# Designing a minibinder for the Roseomonas KTSC domain-containing protein

Target sequence: MPQLNSSAIERIEHDPGSSLLAVWFRQESGRQRGPYLFQGVPRMLYEEFARSPSPGSFYNRRIKDRFRIAAWTDDPAGASLPGP

Starting design: DEDIPLSPKNYIERERFVALFKEAAEENGVAFTSSIRLFAVQMWYVLQAYGYKSSLVKRYVRNFRREDPSLSEKEAERIIRTFARLLREELAAQ

The predicted pose of the binder on its target:
Amino acid sequence: MPQLNSSAIERIEHDPGSSLLAVWFRQESGRQRGPYLFQGVPRMLYEEFARSPSPGSFYNRRIKDRFRIAAWTDDPAGASLPGP
Amino acid sequence: DEDIPLSPKNYIERERFVALFKEAAEENGVAFTSSIRLFAVQMWYVLQAYGYKSSLVKRYVRNFRREDPSLSEKEAERIIRTFARLLREELAAQ
């Protein structure tokens, strides 16, 4: 079941000093996945994301496959992280 | 070099973590550039979730050099290991 994951945003954070966006997903099992780290995300876009009434849709339309993702493939979350 | 658990019980603020990383870079003669700051913030997010694992140092080095290709493997490793020492000292003092 591929996810489930695509629509259930658990938490997001942004570091304005580096423009790094962190996203955590919640699966139907209730298990949290992440953080997934997106580079080069402007603060204004993060603010739009944070106030979106439909975060999963926002992620799919404006974030997914639009920004370079940091790959930390050697930890449990890294094995489960989606590719770019 | 030892694992360092990080969790709500053993927490460090992001800006303090980044400051320790800056000290580690400078102790090893490397200027703290924006690419190195970007890596430090990434590392903070990952380590807050999973802790520092000494068995993964080669992975940390690889990811560090991906963000700053001007660093040699030895330079990146020295920074990472210096950082781990500083982080352990910081958490012990809290």
């Amino acid at each position: 079941m591929p996810q489930l994951n695509s629509s259930a945003i658990e938490r997001i954070e942004h570091d304005p000093g580096s423009s790094l966006l962190a996203v955590w997903f919640r699966q139907e099992s209730g298990r949290q996945r992440g953080p997934y780290l997106f580079q080069g995300v402007p603060r204004m876009l993060y603010e739009e994301f944070a106030r979106s009434p439909s975060p999963g849709s926002f992620y799919n339309r404006r974030i997914k496959d639009r920004f370079r993702i940091a790959a930390w493939t050697d930890d449990p979350a890294g094995a489960s992280l989606p590719g770019p | 070099d030892e694992d360092i658990p990080l969790s709500p019980k053993n927490y460090i603020e992001r800006e303090r973590f980044v400051a320790l990383f800056k000290e580690a870079a400078e102790e090893n003669g490397v200027a703290f550039t924006s690419s190195i700051r970007l890596f430090a913030v990434q590392m903070w997010y990952v380590l807050q979730a999973y802790g520092y694992k000494s068995s993964l140092v080669k992975r940390y080095v690889r990811n560090f050099r991906r963000e700053d290709p001007s660093l040699s493997e030895k330079e990146a490793e020295r920074i990472i290991r210096t950082f781990a020492r500083l982080l352990r000292e910081e958490l012990a003092a809290q």

All structures and binding outcomes described here are computed, not measured.

## Helix 2 and the target's strands

We begin with Tyr45Arg, in the binder's helix 2. The tyrosine lies against the target's Glu13, Leu20, Ala22, Trp24 and Leu37, and hydrogen-bonds to Glu13. The edit is predicted to diminish binding sharply, so the starting design remains our reference, the best design so far. With arginine, the binder cannot be placed reliably. A flexible, charged side chain probably suits this largely nonpolar patch poorly.

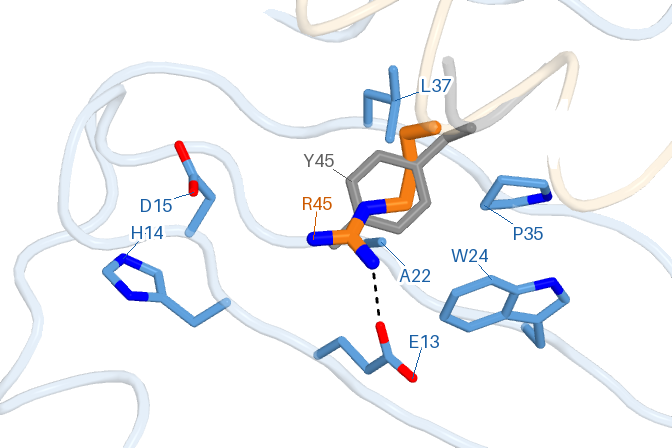
Tyr45Arg near the target's Glu13, Ala22, Trp24 and Leu37, with the old side chain gray, the new one orange and target residues blue. Throughout, dashed lines are the polar contacts of just the one model drawn; the text counts only contacts that most of the models share.

One helical turn earlier, round 2 tries Val41Tyr, replacing a valine that rests on the target's Asp15 and Leu20. Predicted binding is reduced, and we drop the edit. Again no dependable pose emerges, though a ring may simply be too large here.

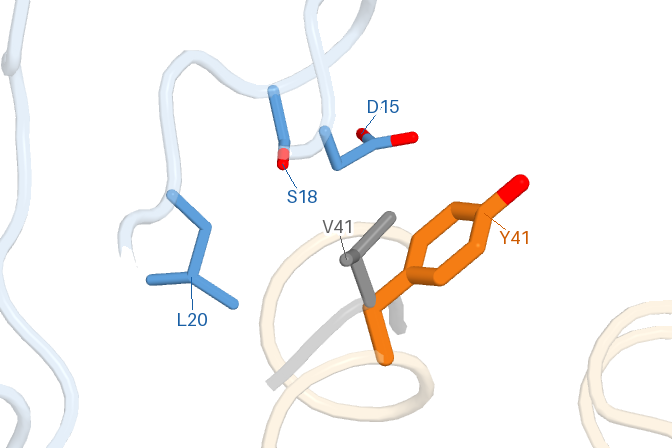
Val41Tyr beside the target's Asp15, Ser18 and Leu20.

Round 3 moves along the helix to Ala49Ser. The alanine only grazes the target's Pro35. This edit is predicted to strengthen binding and enters the reference. The serine hydrogen-bonds to the target's Trp24, while the binder's Tyr50 settles against Gly34 and its Tyr45 loses the bond to Glu13. The small hydroxyl likely supplies a polar partner without crowding.

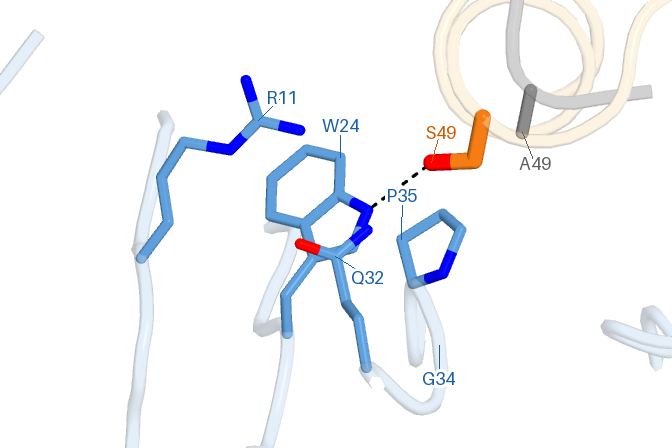
Ala49Ser with the target's Trp24, Gln32, Gly34 and Pro35.

Next comes Gln42Glu, also in helix 2. The glutamine touches the target's Leu20, Leu37 and Trp72, and hydrogen-bonds to that tryptophan. The edit is expected to help, and we keep it. Glutamate preserves those contacts, reaches Ala70 and adds a hydrogen bond to the target's Gln39. Its carboxylate, similar in shape to the amide, seems well placed to accept bonds from both partners.

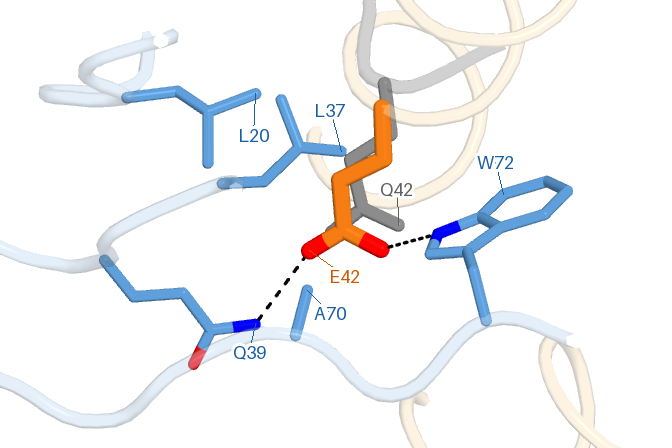
Gln42Glu among the target's Leu20, Leu37, Gln39, Ala70 and Trp72.

In round 5, Met43Arg replaces the neighboring methionine, which leans on the target's Trp72. Predicted binding is essentially unchanged, so the reference stands. Arginine forms a salt bridge with the target's Asp74, but the binder's Phe39 and Glu42 lose touch with Trp72. The gains and losses may cancel.

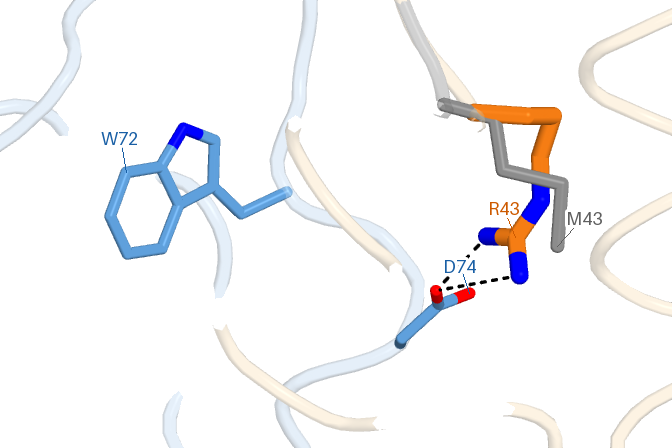
Met43Arg near the target's Trp72 and Asp74.

Round 6 tries Glu42Met, at the glutamate that hydrogen-bonds to the target's Gln39 and Trp72. This is predicted to weaken binding, and glutamate stays. Methionine still fits against Leu20, Leu37 and Ala70, but makes neither hydrogen bond and leaves Trp72. Nonpolar contact alone is apparently a poor substitute.

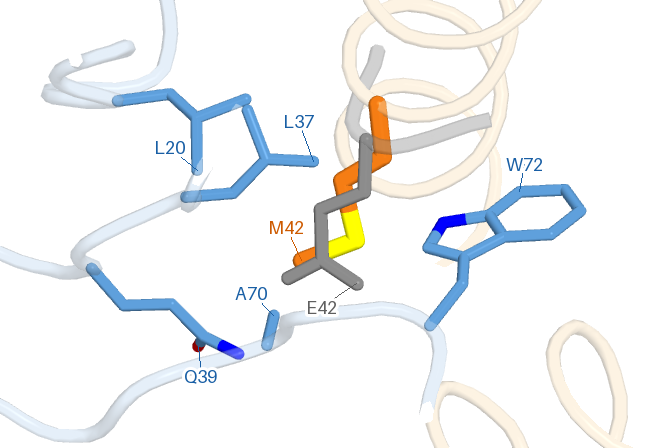
Glu42Met with the target's Leu20, Leu37, Gln39, Ala70 and Trp72.

Round 7 is Tyr45Phe. In the reference, this tyrosine covers the target's patch around Leu20, Ala22 and Trp24, with no hydrogen bond to Glu13. Predicted binding is improved, and Phe45 is carried forward. The ring retains its contacts and adds Asp15, while the binder's Arg14 gains a salt bridge to Glu13 and a bond to the backbone of the target's His14. Set beside the arginine result, this suggests that the ring matters and the hydroxyl is dispensable.

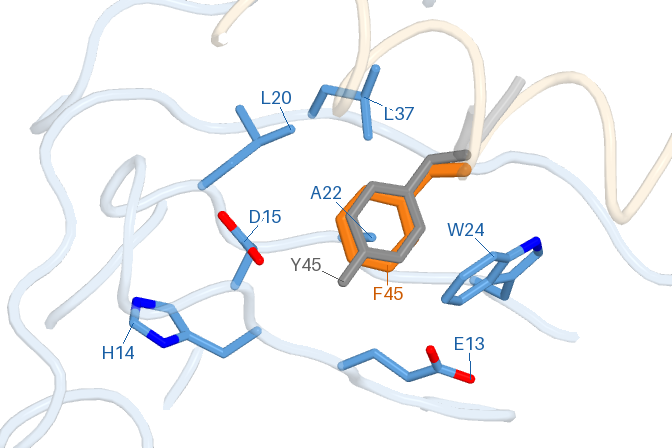
Tyr45Phe against the target's Glu13, Asp15, Leu20, Ala22, Trp24 and Leu37.

## Around the edges of the interface

Round 8 combines Leu38Tyr and Tyr50Val in helix 2 with Asn63Ala in helix 3. Leu38 brushes the target's Ser18, Leu20 and Gln39, Tyr50 hydrogen-bonds to the Gly34 backbone, and Asn63 touches Trp72. Together they are expected to hurt badly, and none is kept. Tyr38 gains a bond to Gln39 and Ala63 still meets Trp72, but Val50 loses Gly34, and the binder's salt bridges from Arg14 to Glu13 and from Arg37 to Asp15 disappear. Those losses may explain the result, though we cannot blame any one edit.

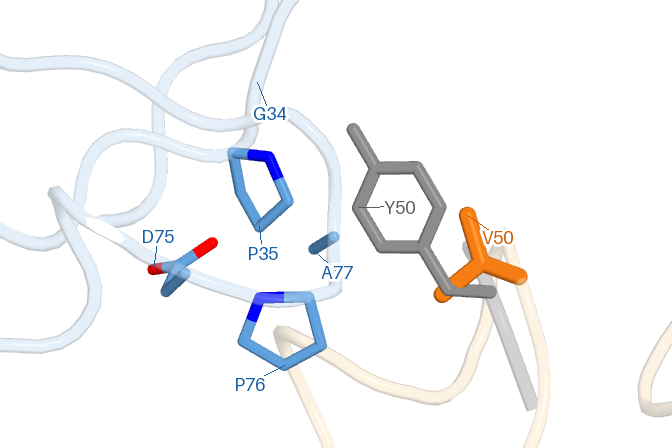
Tyr50Val near the target's Gly34, Pro35 and Pro76.

In round 9, Gln48Arg changes a helix 2 residue that skims the target's Arg11, Glu13 and Trp24. Predicted binding holds about level, and we keep glutamine. The arginine pairs with Glu13 but sits near the like charge of Arg11, and the binder's Arg14 loses its own bridge to Glu13. This looks like trading one salt bridge for another.

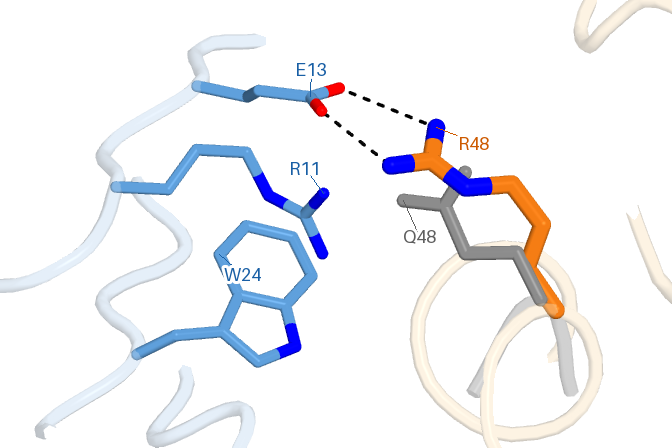
Gln48Arg beside the target's Arg11, Glu13 and Trp24.

Round 10 takes us to helix 3 for Arg59Lys, where arginine has only glancing contact with the target's Asp74, Asp75 and Pro76. The edit is expected to make little difference and is set aside. Lysine keeps the charge and sits just as loosely by the aspartates, which probably explains why.

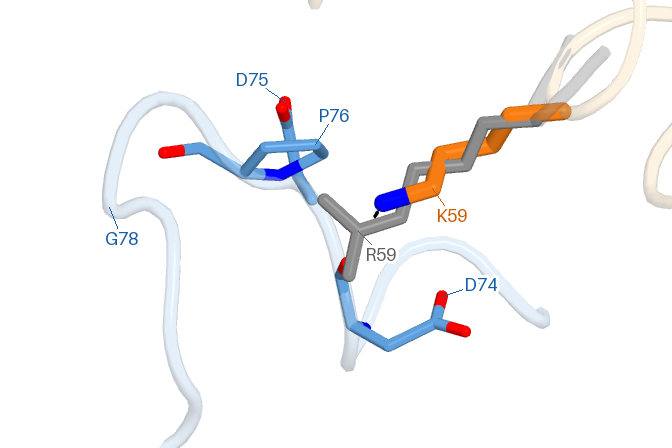
Arg59Lys near the target's Asp74, Asp75 and Pro76.

Round 11 brings Arg14Lys in helix 1, Trp44Phe in helix 2 and Leu56Asn in a loop. Arg14 forms salt bridges with the target's Glu13 and Asp15 and bonds to the His14 backbone; Trp44 just reaches Glu13, and Leu56 just reaches Ala77. The combination is predicted to boost binding and becomes the reference. Lys14 retains only Asp15, while Phe44 and Asn56 make no lasting target contact. The contacts do not explain this gain, and no single edit can take the credit.

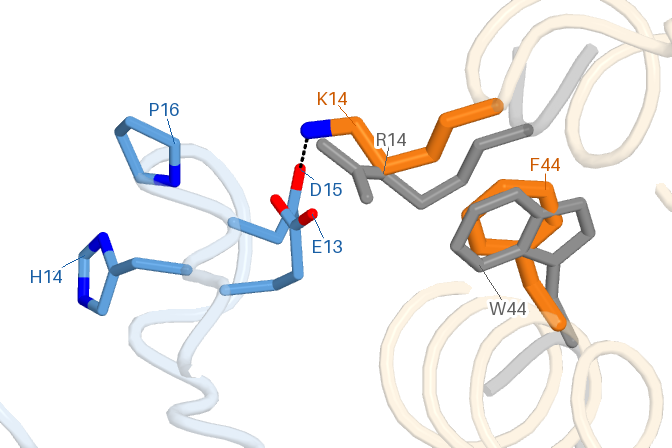
Arg14Lys and Trp44Phe with the target's Glu13, His14 and Asp15.

For round 12 we have Asn10Gly in a loop, Val46Ile in helix 2 and Glu67Ala in helix 3. Asn10 has no stable target contact, Val46 rests on the target's Trp72, and Glu67 hydrogen-bonds to its Gln39. Predicted binding stays about the same, as does the reference. Gly10 remains free of the target, Ile46 additionally reaches Pro35 and Leu37, and Ala67 gives up the hydrogen bond. Extra packing may offset the lost bond.

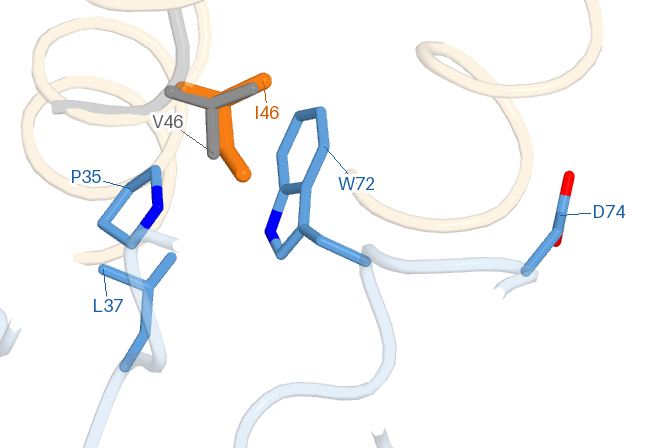
Val46Ile among the target's Pro35, Leu37 and Trp72.

Round 13 tests Arg37Trp, early in helix 2. The arginine forms a salt bridge with the target's Asp15 and touches Gly17. Predicted binding is greatly reduced, so we retain arginine. Tryptophan lies against Gly17 and Ser18 without the bridge, and the binder's Phe45 loses the target's Trp24. The charge likely matters here, though the bulky ring may also shift the helix.

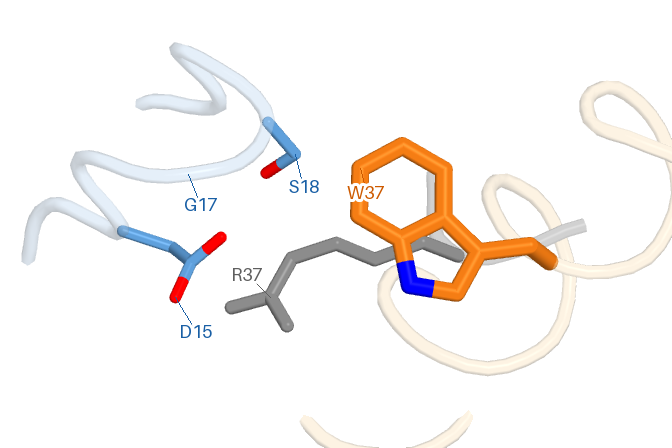
Arg37Trp beside the target's Asp15, Gly17 and Ser18.

## Helices 2 and 3 along the target's loops

Round 14 joins Glu42Trp and Tyr50Met in helix 2 with Asn63Leu in helix 3. Glu42 hydrogen-bonds to the target's Gln39 and Trp72, Tyr50 bonds to the Gly34 backbone, and Asn63 lies against Trp72. The set is predicted to weaken binding severely and is discarded. All the new side chains touch Trp72, and Trp42 bonds to the Ala70 backbone, but the original hydrogen bonds vanish and the binder's Phe39 and Met43 lose Trp72. Crowding is plausible, although the edits cannot be separated.

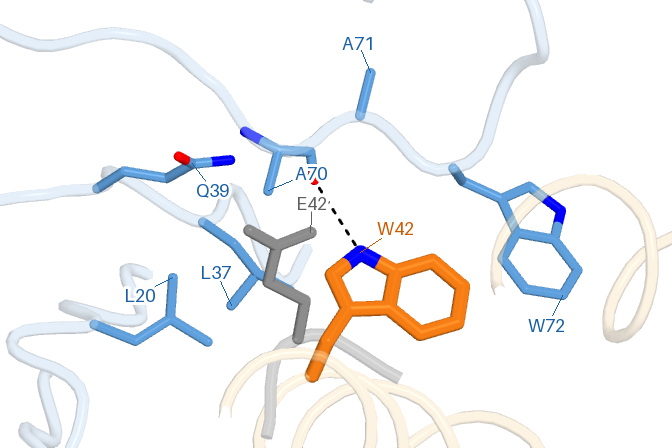
Glu42Trp with the target's Leu37, Gln39, Ala70 and Trp72.

In round 15, Met43Trp, Phe45Ile and Tyr50Leu all fall in helix 2. Met43 touches the target's Trp72, Phe45 spans the patch around Ala22, and Tyr50 holds Gly34. We see a large drop in predicted binding and keep none of them. Trp43 stays on Trp72, but Ile45 loses Glu13, Asp15's neighbor Ala22 aside, it also gives up Leu37, touching only Leu20, Trp24 and Pro35. Leu50 has no persistent target contact. Losing the rings at 45 and 50 is a likely cause, but remains an inference.

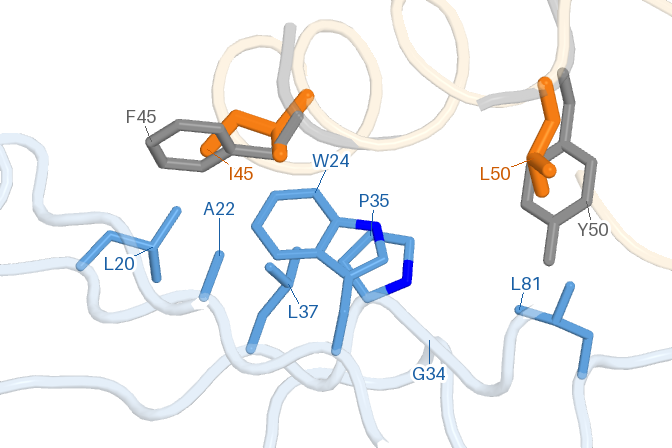
Phe45Ile and Tyr50Leu near the target's Leu20, Ala22, Trp24, Gly34 and Pro35.

Round 16 revisits Arg59Lys in helix 3, where the arginine now makes no sustained target contact. Predicted binding is again about unchanged, and the reference stands. Lysine merely grazes the target's Asp74, consistent with a peripheral position.

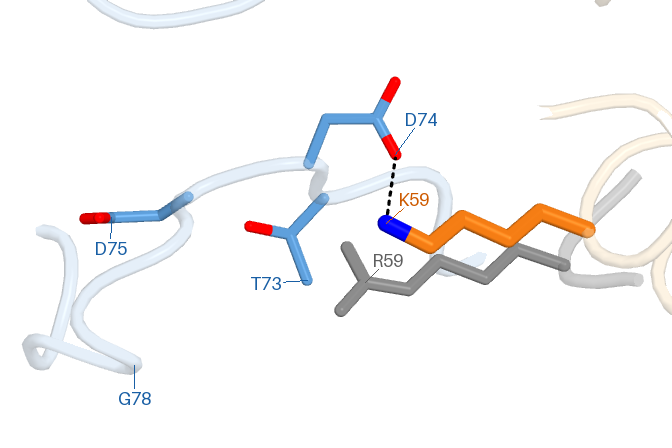
Arg59Lys near the target's Asp74 and Asp75.

## What the target wants from a binder

The best design is the reference from round 11, carrying Arg14Lys, Gln42Glu, Trp44Phe, Tyr45Phe, Ala49Ser and Leu56Asn. Its interface is modelled with confidence, and its predicted binding is much stronger than that of the starting design.

Final design: DEDIPLSPKNYIEKERFVALFKEAAEENGVAFTSSIRLFAVEMFFVLQSYGYKSSNVKRYVRNFRREDPSLSEKEAERIIRTFARLLREELAAQ

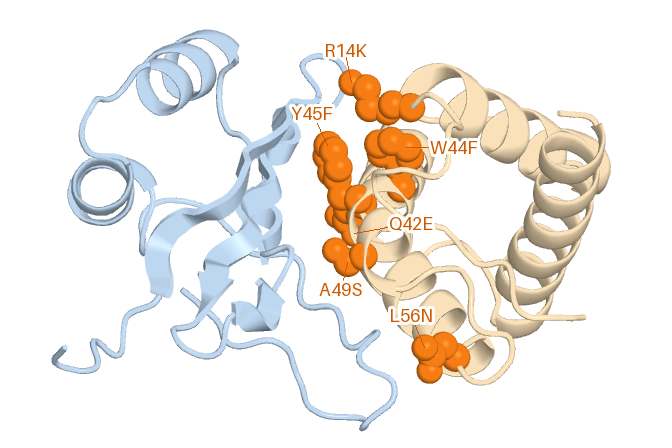
The whole final complex, with the target pale blue, the binder pale orange and side chains that differ from the start as orange spheres.

The predictions favor an interface carried by the binder's helix 2. They favor phenylalanine at 45, over the target's Leu20, Ala22, Trp24 and Leu37, with compact valine nearby at 41. Polar side chains do best where they have partners: glutamate at 42 for the target's Gln39 and Trp72, serine at 49 for Trp24 and Gln32, and arginine at 37 for Asp15, which the binder's Lys14 also engages.

The binder's Phe39, Met43, Val46, Tyr60 and Asn63 gather around the target's Trp72. Tyrosine at 50, bonded to the target's Gly34 backbone, also looks worth preserving, though it was replaced only alongside other edits.

The predictions argue against arginine at 45, bulky rings at 37 or 41, and nonpolar replacements at 42. New salt bridges from 43 or 48 bring no clear predicted gain, probably because they cost contacts elsewhere.